The target is a DUF4176 domain-containing protein from Olsenella.

Target sequence: MGIGTTYLPIGSVVELKGGERPLMVAAVMARDGNSGRLWDYMGYPYPEGRRDVASDYFFDGDMIESLLHLGYFNDETMAFQSFLAEQEGEYRRQRKESRGEDRS

Starting nanobody, numbered sequentially along the chain: QVQLVESGGGLVQPGGRLRLSCAASGFTSPILLMQWYRQSPGTERELVAAIIIKYGSTDYGDSVKGRFTISRDNAKTTVYLEMNSLKPEDTATYYCSAKSGNTQYWGRGTQVTVSS

Predicted starting complex, target first:
Amino acid sequence: MGIGTTYLPIGSVVELKGGERPLMVAAVMARDGNSGRLWDYMGYPYPEGRRDVASDYFFDGDMIESLLHLGYFNDETMAFQSFLAEQEGEYRRQRKESRGEDRS
Amino acid sequence: QVQLVESGGGLVQPGGRLRLSCAASGFTSPILLMQWYRQSPGTERELVAAIIIKYGSTDYGDSVKGRFTISRDNAKTTVYLEMNSLKPEDTATYYCSAKSGNTQYWGRGTQVTVSS
């Protein structure tokens, strides 16, 4: 049995653990400009989308409770997933640094 | 421990049918999505079918639309791939995959061979 990481396509709609409303995934490997922290995803409230910067919700994949809709998936999506897989190691390192959570 | 166990592969003649099963066990977080992929030697892995576990919504690769059907059992721990009107180009190793939390899990695969 193999194990890996994949990212939901943009346009996917999710519910987060303890969240009040669905979010539409709008970016992956995203930096929050206010804190400088990196997150697996950024999403907008569904259905109204981005109304202002307060609408930007950052979250990691393990915070997702359920998937409501899988985003559009084609050959370009597959190619992007391959690119993200190549970036995964460096992204994880930078994410830890961005959060100051590397306390071995 | 997480397990994905495929079964149902085999040798079949063109025009025949097969039903693959993938049993999921050991997951401690919700399974969001289950998929079937296939791969022939010398090719890249290809998405065959996907199902959103909570709602049962499905999607298919273009080459199998209208011939293959993905479904799940009532307990939402087993998914199936009904393969009809099989062609030689469907010959591949078929892999079950599940996304849970931040992790994509892969089964060991089951061989499907379509040959005269």

Every structure and every effect on binding described here comes from computation, not from experiment.

Step 1. Change: N102→L + Y105→M, both in CDR3. Predicted verdict: strongly destabilizing for binding. In the baseline, which is the starting design, N102 hydrogen-bonds to target D40 and rests against G61, while Y105 lies on target M1 and I3. Leucine has no side-chain donor for D40, and methionine gives up the flat aromatic face. Either loss could matter, but the variant has no reliable docked model to show which.

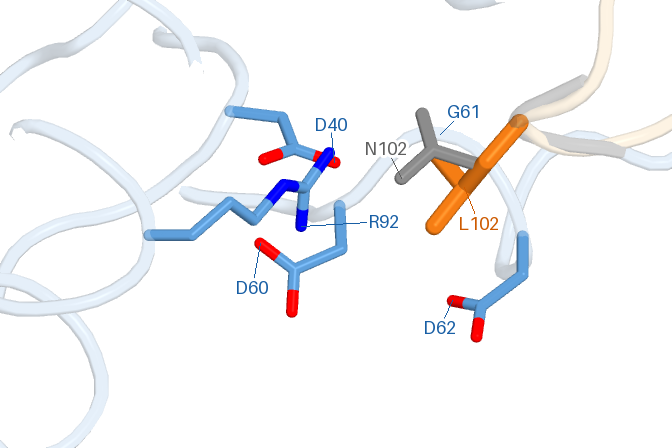
N102→L, laid onto the earlier design's pose near target D40 and G61, with the old side chain gray, the new one orange and target residues blue. Dashes in these pictures mark polar contacts in a single prediction; only those that persist from model to model count as bonds in the text.

Step 2. The L32→T + N102→R variant is predicted to bind much less strongly. L32, in CDR1, sits against target I64 and S66, and threonine offers less nonpolar surface there. Arginine might seem a good partner for target D40, but it is far longer than asparagine and may not fit. These are inferences, since the variant cannot be placed with confidence.

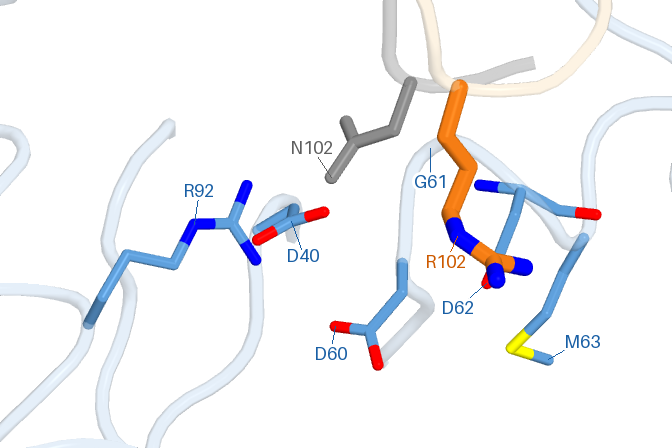
N102→R, laid onto the earlier design's pose near target D40, G61 and D62.

Step 3. Flagging T103→S + Y105→W in CDR3: predicted to be indistinguishable from the baseline. T103 only grazes target I3 and G4, and serine still brushes G4. Tryptophan keeps the tyrosine's contact with target I3 but lets go of M1, which suggests that I3 is the more useful partner for this ring. The baseline is unchanged.

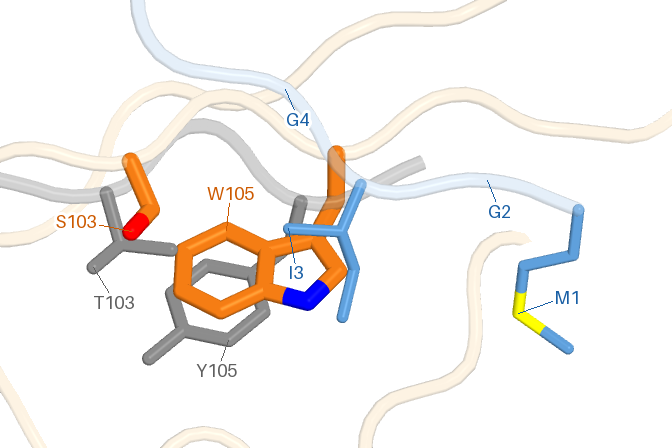
Y105→W and T103→S beside target M1, G2, I3 and G4.

Step 4. Change: L32→I + L33→Y, both in CDR1. Predicted verdict: destabilizing for binding. Position 32 moves from target I64 and S66 to L67. Position 33, which lay against both target L67 and L70, keeps only L70. CDR3 is affected too: K99 leaves target L8, and N102 loses its hydrogen bond to D40. Reshaping the leucine pair may shift how the whole nanobody sits.

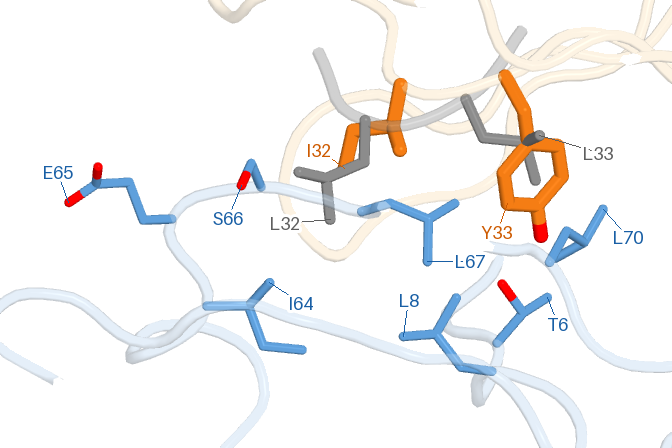
L33→Y and L32→I near target I64, S66, L67 and L70.

Step 5. The G101→F + Y105→H variant is expected to bind far more weakly. G101, in CDR3, just reaches target G61, so a phenyl ring may crowd that spot or restrict the loop. Histidine offers target M1 and I3 a smaller, more polar ring than tyrosine. No trustworthy complex emerges to test either idea.

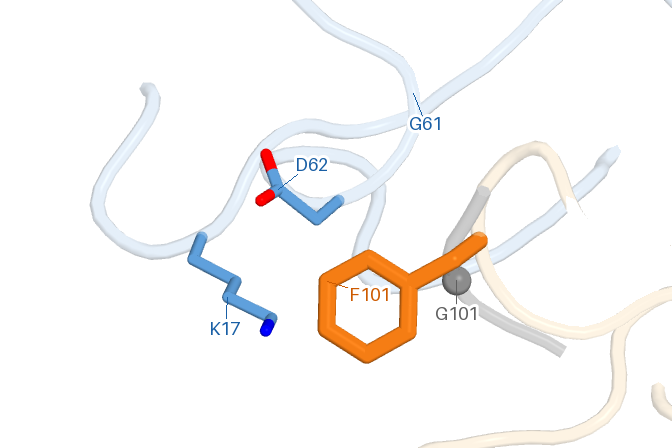
G101→F, laid onto the earlier design's pose near target K17, G61 and D62.

Step 6. Flagging L33→T + N102→R: predicted to be much looser than the baseline. Threonine shortens the side chain that covers target L67 and L70, and arginine again displaces the amide that bonds to D40. The binding mode is uncertain. Both variants with R102 fare very poorly, but each also replaces a CDR1 leucine, so the arginine's share is unknown.

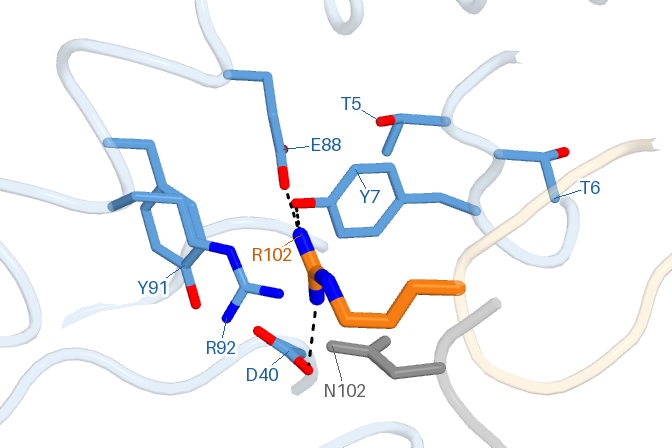
N102→R with target T6, Y7, D40 and E88.

Step 7. Change: L33→I + T103→S. Predicted verdict: destabilizing for binding. The model cannot settle on a placement, so the new contacts are unknown. S103 was part of the neutral pair in step 3, which casts suspicion on I33 without isolating it. Isoleucine is as hydrophobic as leucine but branches nearer the backbone, and may fit less well against target L67 and L70.

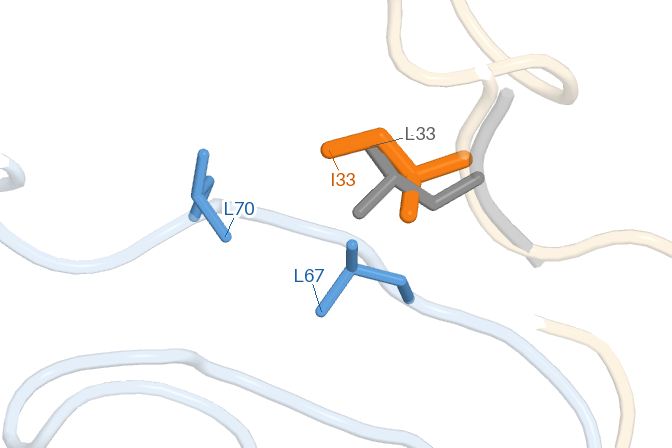
L33→I next to target L67 and L70.

Step 8. The K99→F + G101→N variant is predicted to bind much less strongly. K99, in CDR3, hydrogen-bonds to the backbone of target T6 and leans on L8. Phenylalanine cannot make that bond and adds a rigid ring, while asparagine adds bulk near target G61. Crowding is plausible, though there is no dependable model of this complex.

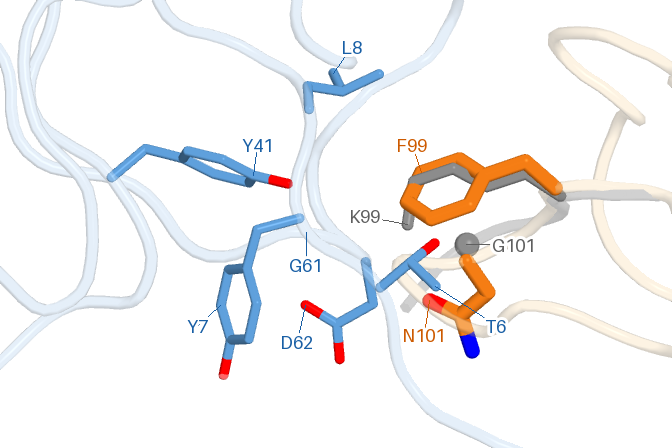
K99→F and G101→N, laid onto the earlier design's pose near target T6, L8, G61 and D62.

Step 9. Flagging Y55→T + S57→Q in CDR2: predicted to be tighter than the baseline. Threonine keeps the tyrosine's contact with target L68 using a much smaller side chain. S57 had no consistent partner, whereas the longer glutamine just reaches target L68 and H69. Nearby, binder K54 comes to rest on target S66. The loop may now sit closer to this strand. Both replacements enter the baseline.

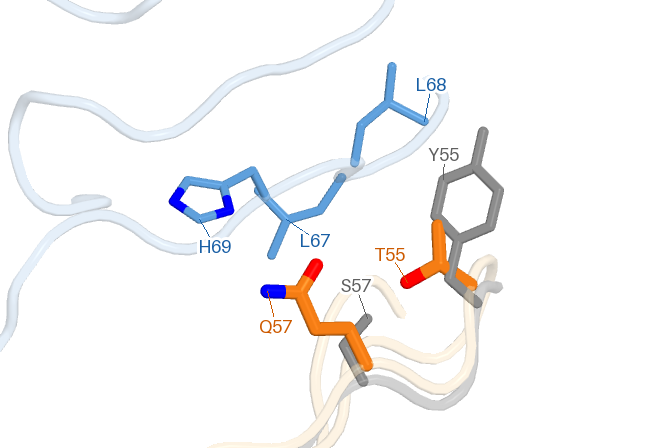
Y55→T and S57→Q along target L67, L68 and H69.

Step 10. Change: L33→W + G101→R. Predicted verdict: strongly destabilizing for binding. Tryptophan turns the baseline's now light contact with target L67 and L70 into a fuller one that includes P9, and binder Q57 gains a hydrogen bond to H69. However, arginine brings a positive charge close to target K17, binder K54 leaves S66, and binder K99 leaves L8. Repulsion and displacement may together outweigh the gains.

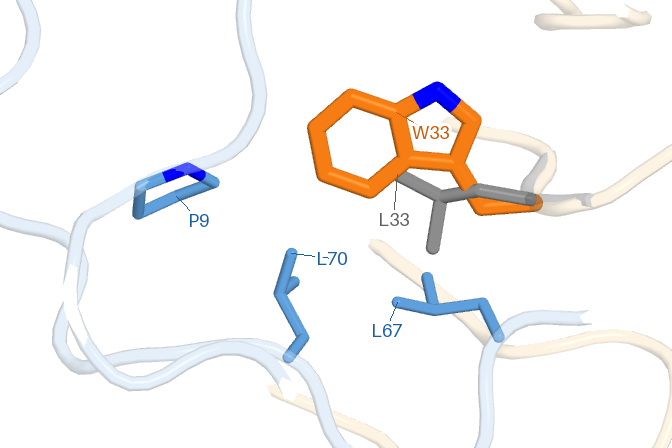
L33→W against target P9, L67 and L70.

Step 11. The L32→V + T103→N variant is expected to bind less strongly. Baseline L32 spans target I64, S66 and L67, and the shorter valine no longer reaches I64. Asparagine sits more firmly on target I3 than threonine did, but sets a polar group against a hydrocarbon. Binder K99 also loses a hydrogen bond to target T6. Any of these could contribute.

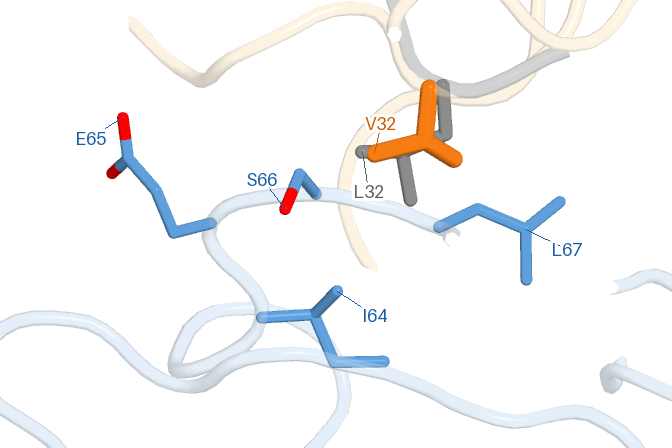
L32→V near target I64, E65, S66 and L67.

Step 12. Flagging L33→K + I52→N: predicted to be far looser than the baseline. I52, in CDR2, lies against target L67, H69 and L70, and L33 borders the same leucines. A charge and an amide would be costly to bury on this largely nonpolar patch. That may be why no convincing bound arrangement appears.

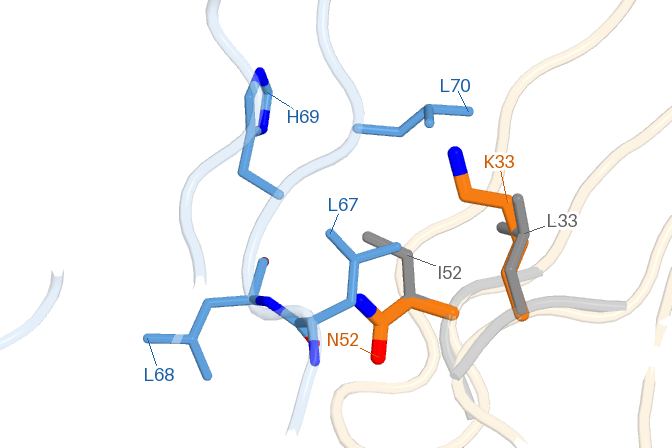
I52→N and L33→K, laid onto the earlier design's pose near target L67, H69 and L70.

Step 13. Change: L32→F + L33→F. Predicted verdict: strongly destabilizing for binding. F32 keeps the leucine's partners and adds target E65, while F33 lies on target L8 and L67 and leaves L70. Meanwhile binder K54 loses target S66, and N102 loses its bond to D40. As in step 10, extra bulk makes local contacts but seems to push other loops out of place.

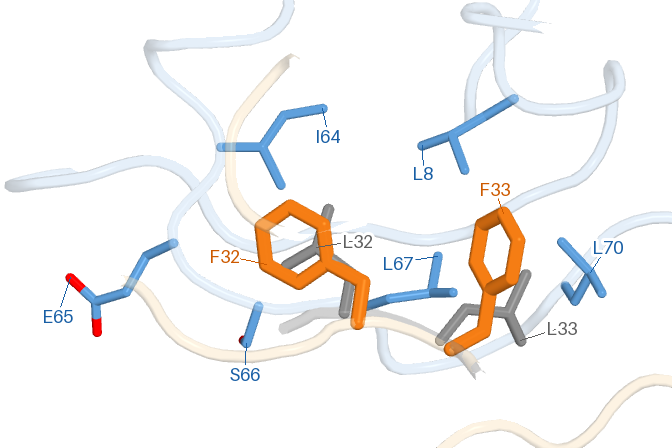
L32→F and L33→F among target L8, I64, E65, S66, L67 and L70.

Step 14. The K99→I + T103→I variant is predicted to bind more strongly. I99 gives up the lysine's hydrogen bonds to target T6 and its contact with L8, and simply rests on T6. I103 skims target I3 and G4, as threonine did, and now T6 as well. Binder Q104 also loses its hydrogen bond to T6. The contacts do not readily explain the gain, although no longer burying a lysine charge may help. Both isoleucines join the baseline.

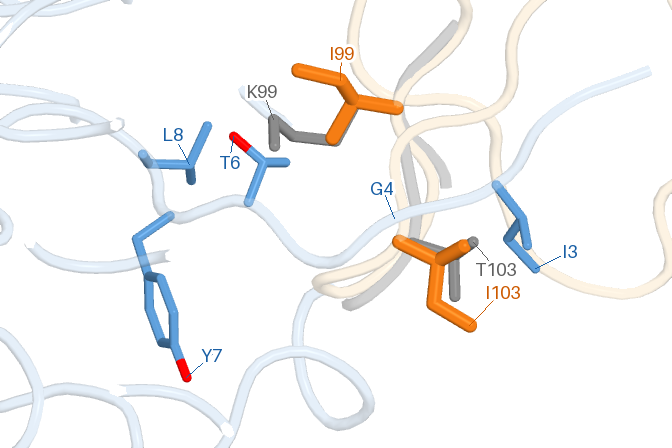
K99→I and T103→I near target I3, G4, T6 and L8.

Step 15. Flagging T55→L + Q57→S: predicted to be looser than the baseline. Leucine still meets target L68, but the return to serine removes the light contact with target L68 and H69. This mirrors step 9 and supports T55 and Q57 as a pair, without showing which matters more.

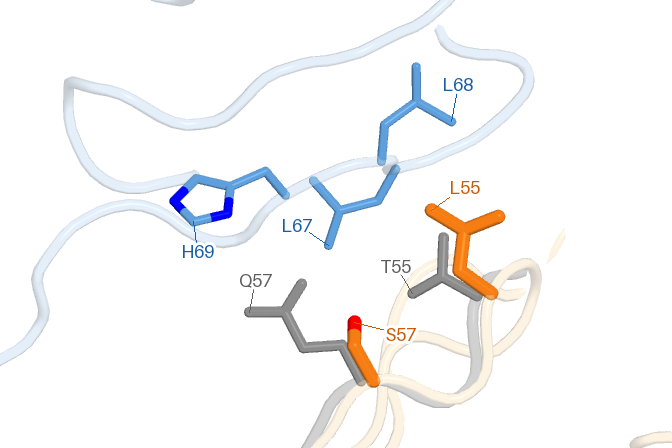
T55→L and Q57→S beside target L67, L68 and H69.

Step 16. Change: L32→R + Y105→V. Predicted verdict: strongly destabilizing for binding. Arginine stays on target I64 and hydrogen-bonds to its backbone, but loses S66. Valine keeps the tyrosine's contact with target I3. Binder Q57 gains a bond to target H69, yet T55 leaves target L68 and N102 loses its bond to D40. The new hydrogen bonds apparently do not make up for the disturbed fit.

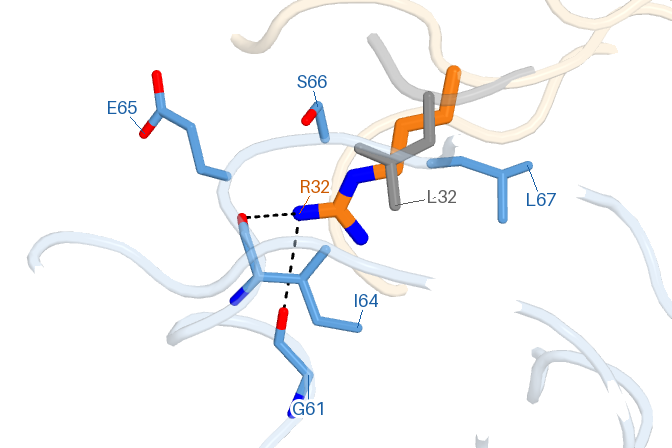
L32→R near target G61, I64 and S66.

Step 17. The I52→A + G101→S variant is expected to bind more strongly. Alanine keeps target L67 while giving up H69 and L70, and its neighbors move in: T55 hydrogen-bonds to the backbone of target L68, and Q57 lies against H69 and bonds to the backbone of L70. A smaller, still nonpolar residue may let CDR2 approach more closely. Serine firms up the glycine's faint contact with target D62. Both replacements are kept, and their separate effects are unknown.

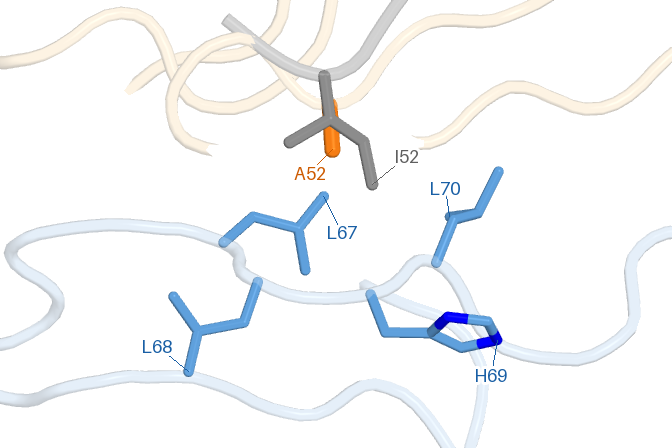
I52→A facing target L67, L68, H69 and L70.

The step 17 design is the best overall and is predicted, with a confidently modelled interface, to bind far better than the start. It carries I52→A + Y55→T + S57→Q + K99→I + G101→S + T103→I.

Final sequence: QVQLVESGGGLVQPGGRLRLSCAASGFTSPILLMQWYRQSPGTERELVAAIAIKTGQTDYGDSVKGRFTISRDNAKTTVYLEMNSLKPEDTATYYCSAISSNIQYWGRGTQVTVSS

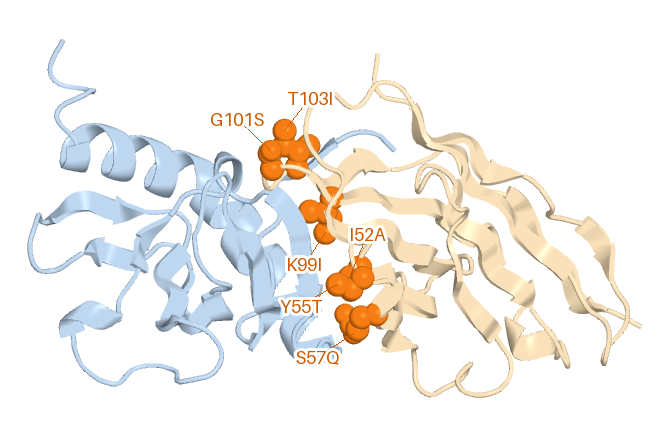
The whole final complex, with the target pale blue, the binder pale orange and the side chains that differ from the start as orange spheres.

Along target I64 to L70, the predictions favor leucines at binder positions 32 and 33. Every pair that alters either one does worse, even with similar side chains. In CDR2 they favor a small nonpolar residue at 52, with T55 and Q57 hydrogen-bonding to the target backbone and K54 forming a salt bridge with target E15.

At the target's N-terminus, they favor backbone pairing of binder W106, Q104 and N102 with G2, G4 and T6. The amide of N102 suits target D40 and Y41, and its bond to D40 disappears in several poorer variants. The favored design also has isoleucines at 99 and 103, a small serine at 101 beside target D62, and a large aromatic ring at 105 on target I3. Framework Y37 and L47, never varied, cover target M78 and F73.

The predictions disfavor aromatic bulk in place of the CDR1 leucines, polar or charged groups at 33 and 52, and large side chains at 101, including a positive charge near target K17. Because every replacement is tested in a pair, these single-position preferences remain inferences.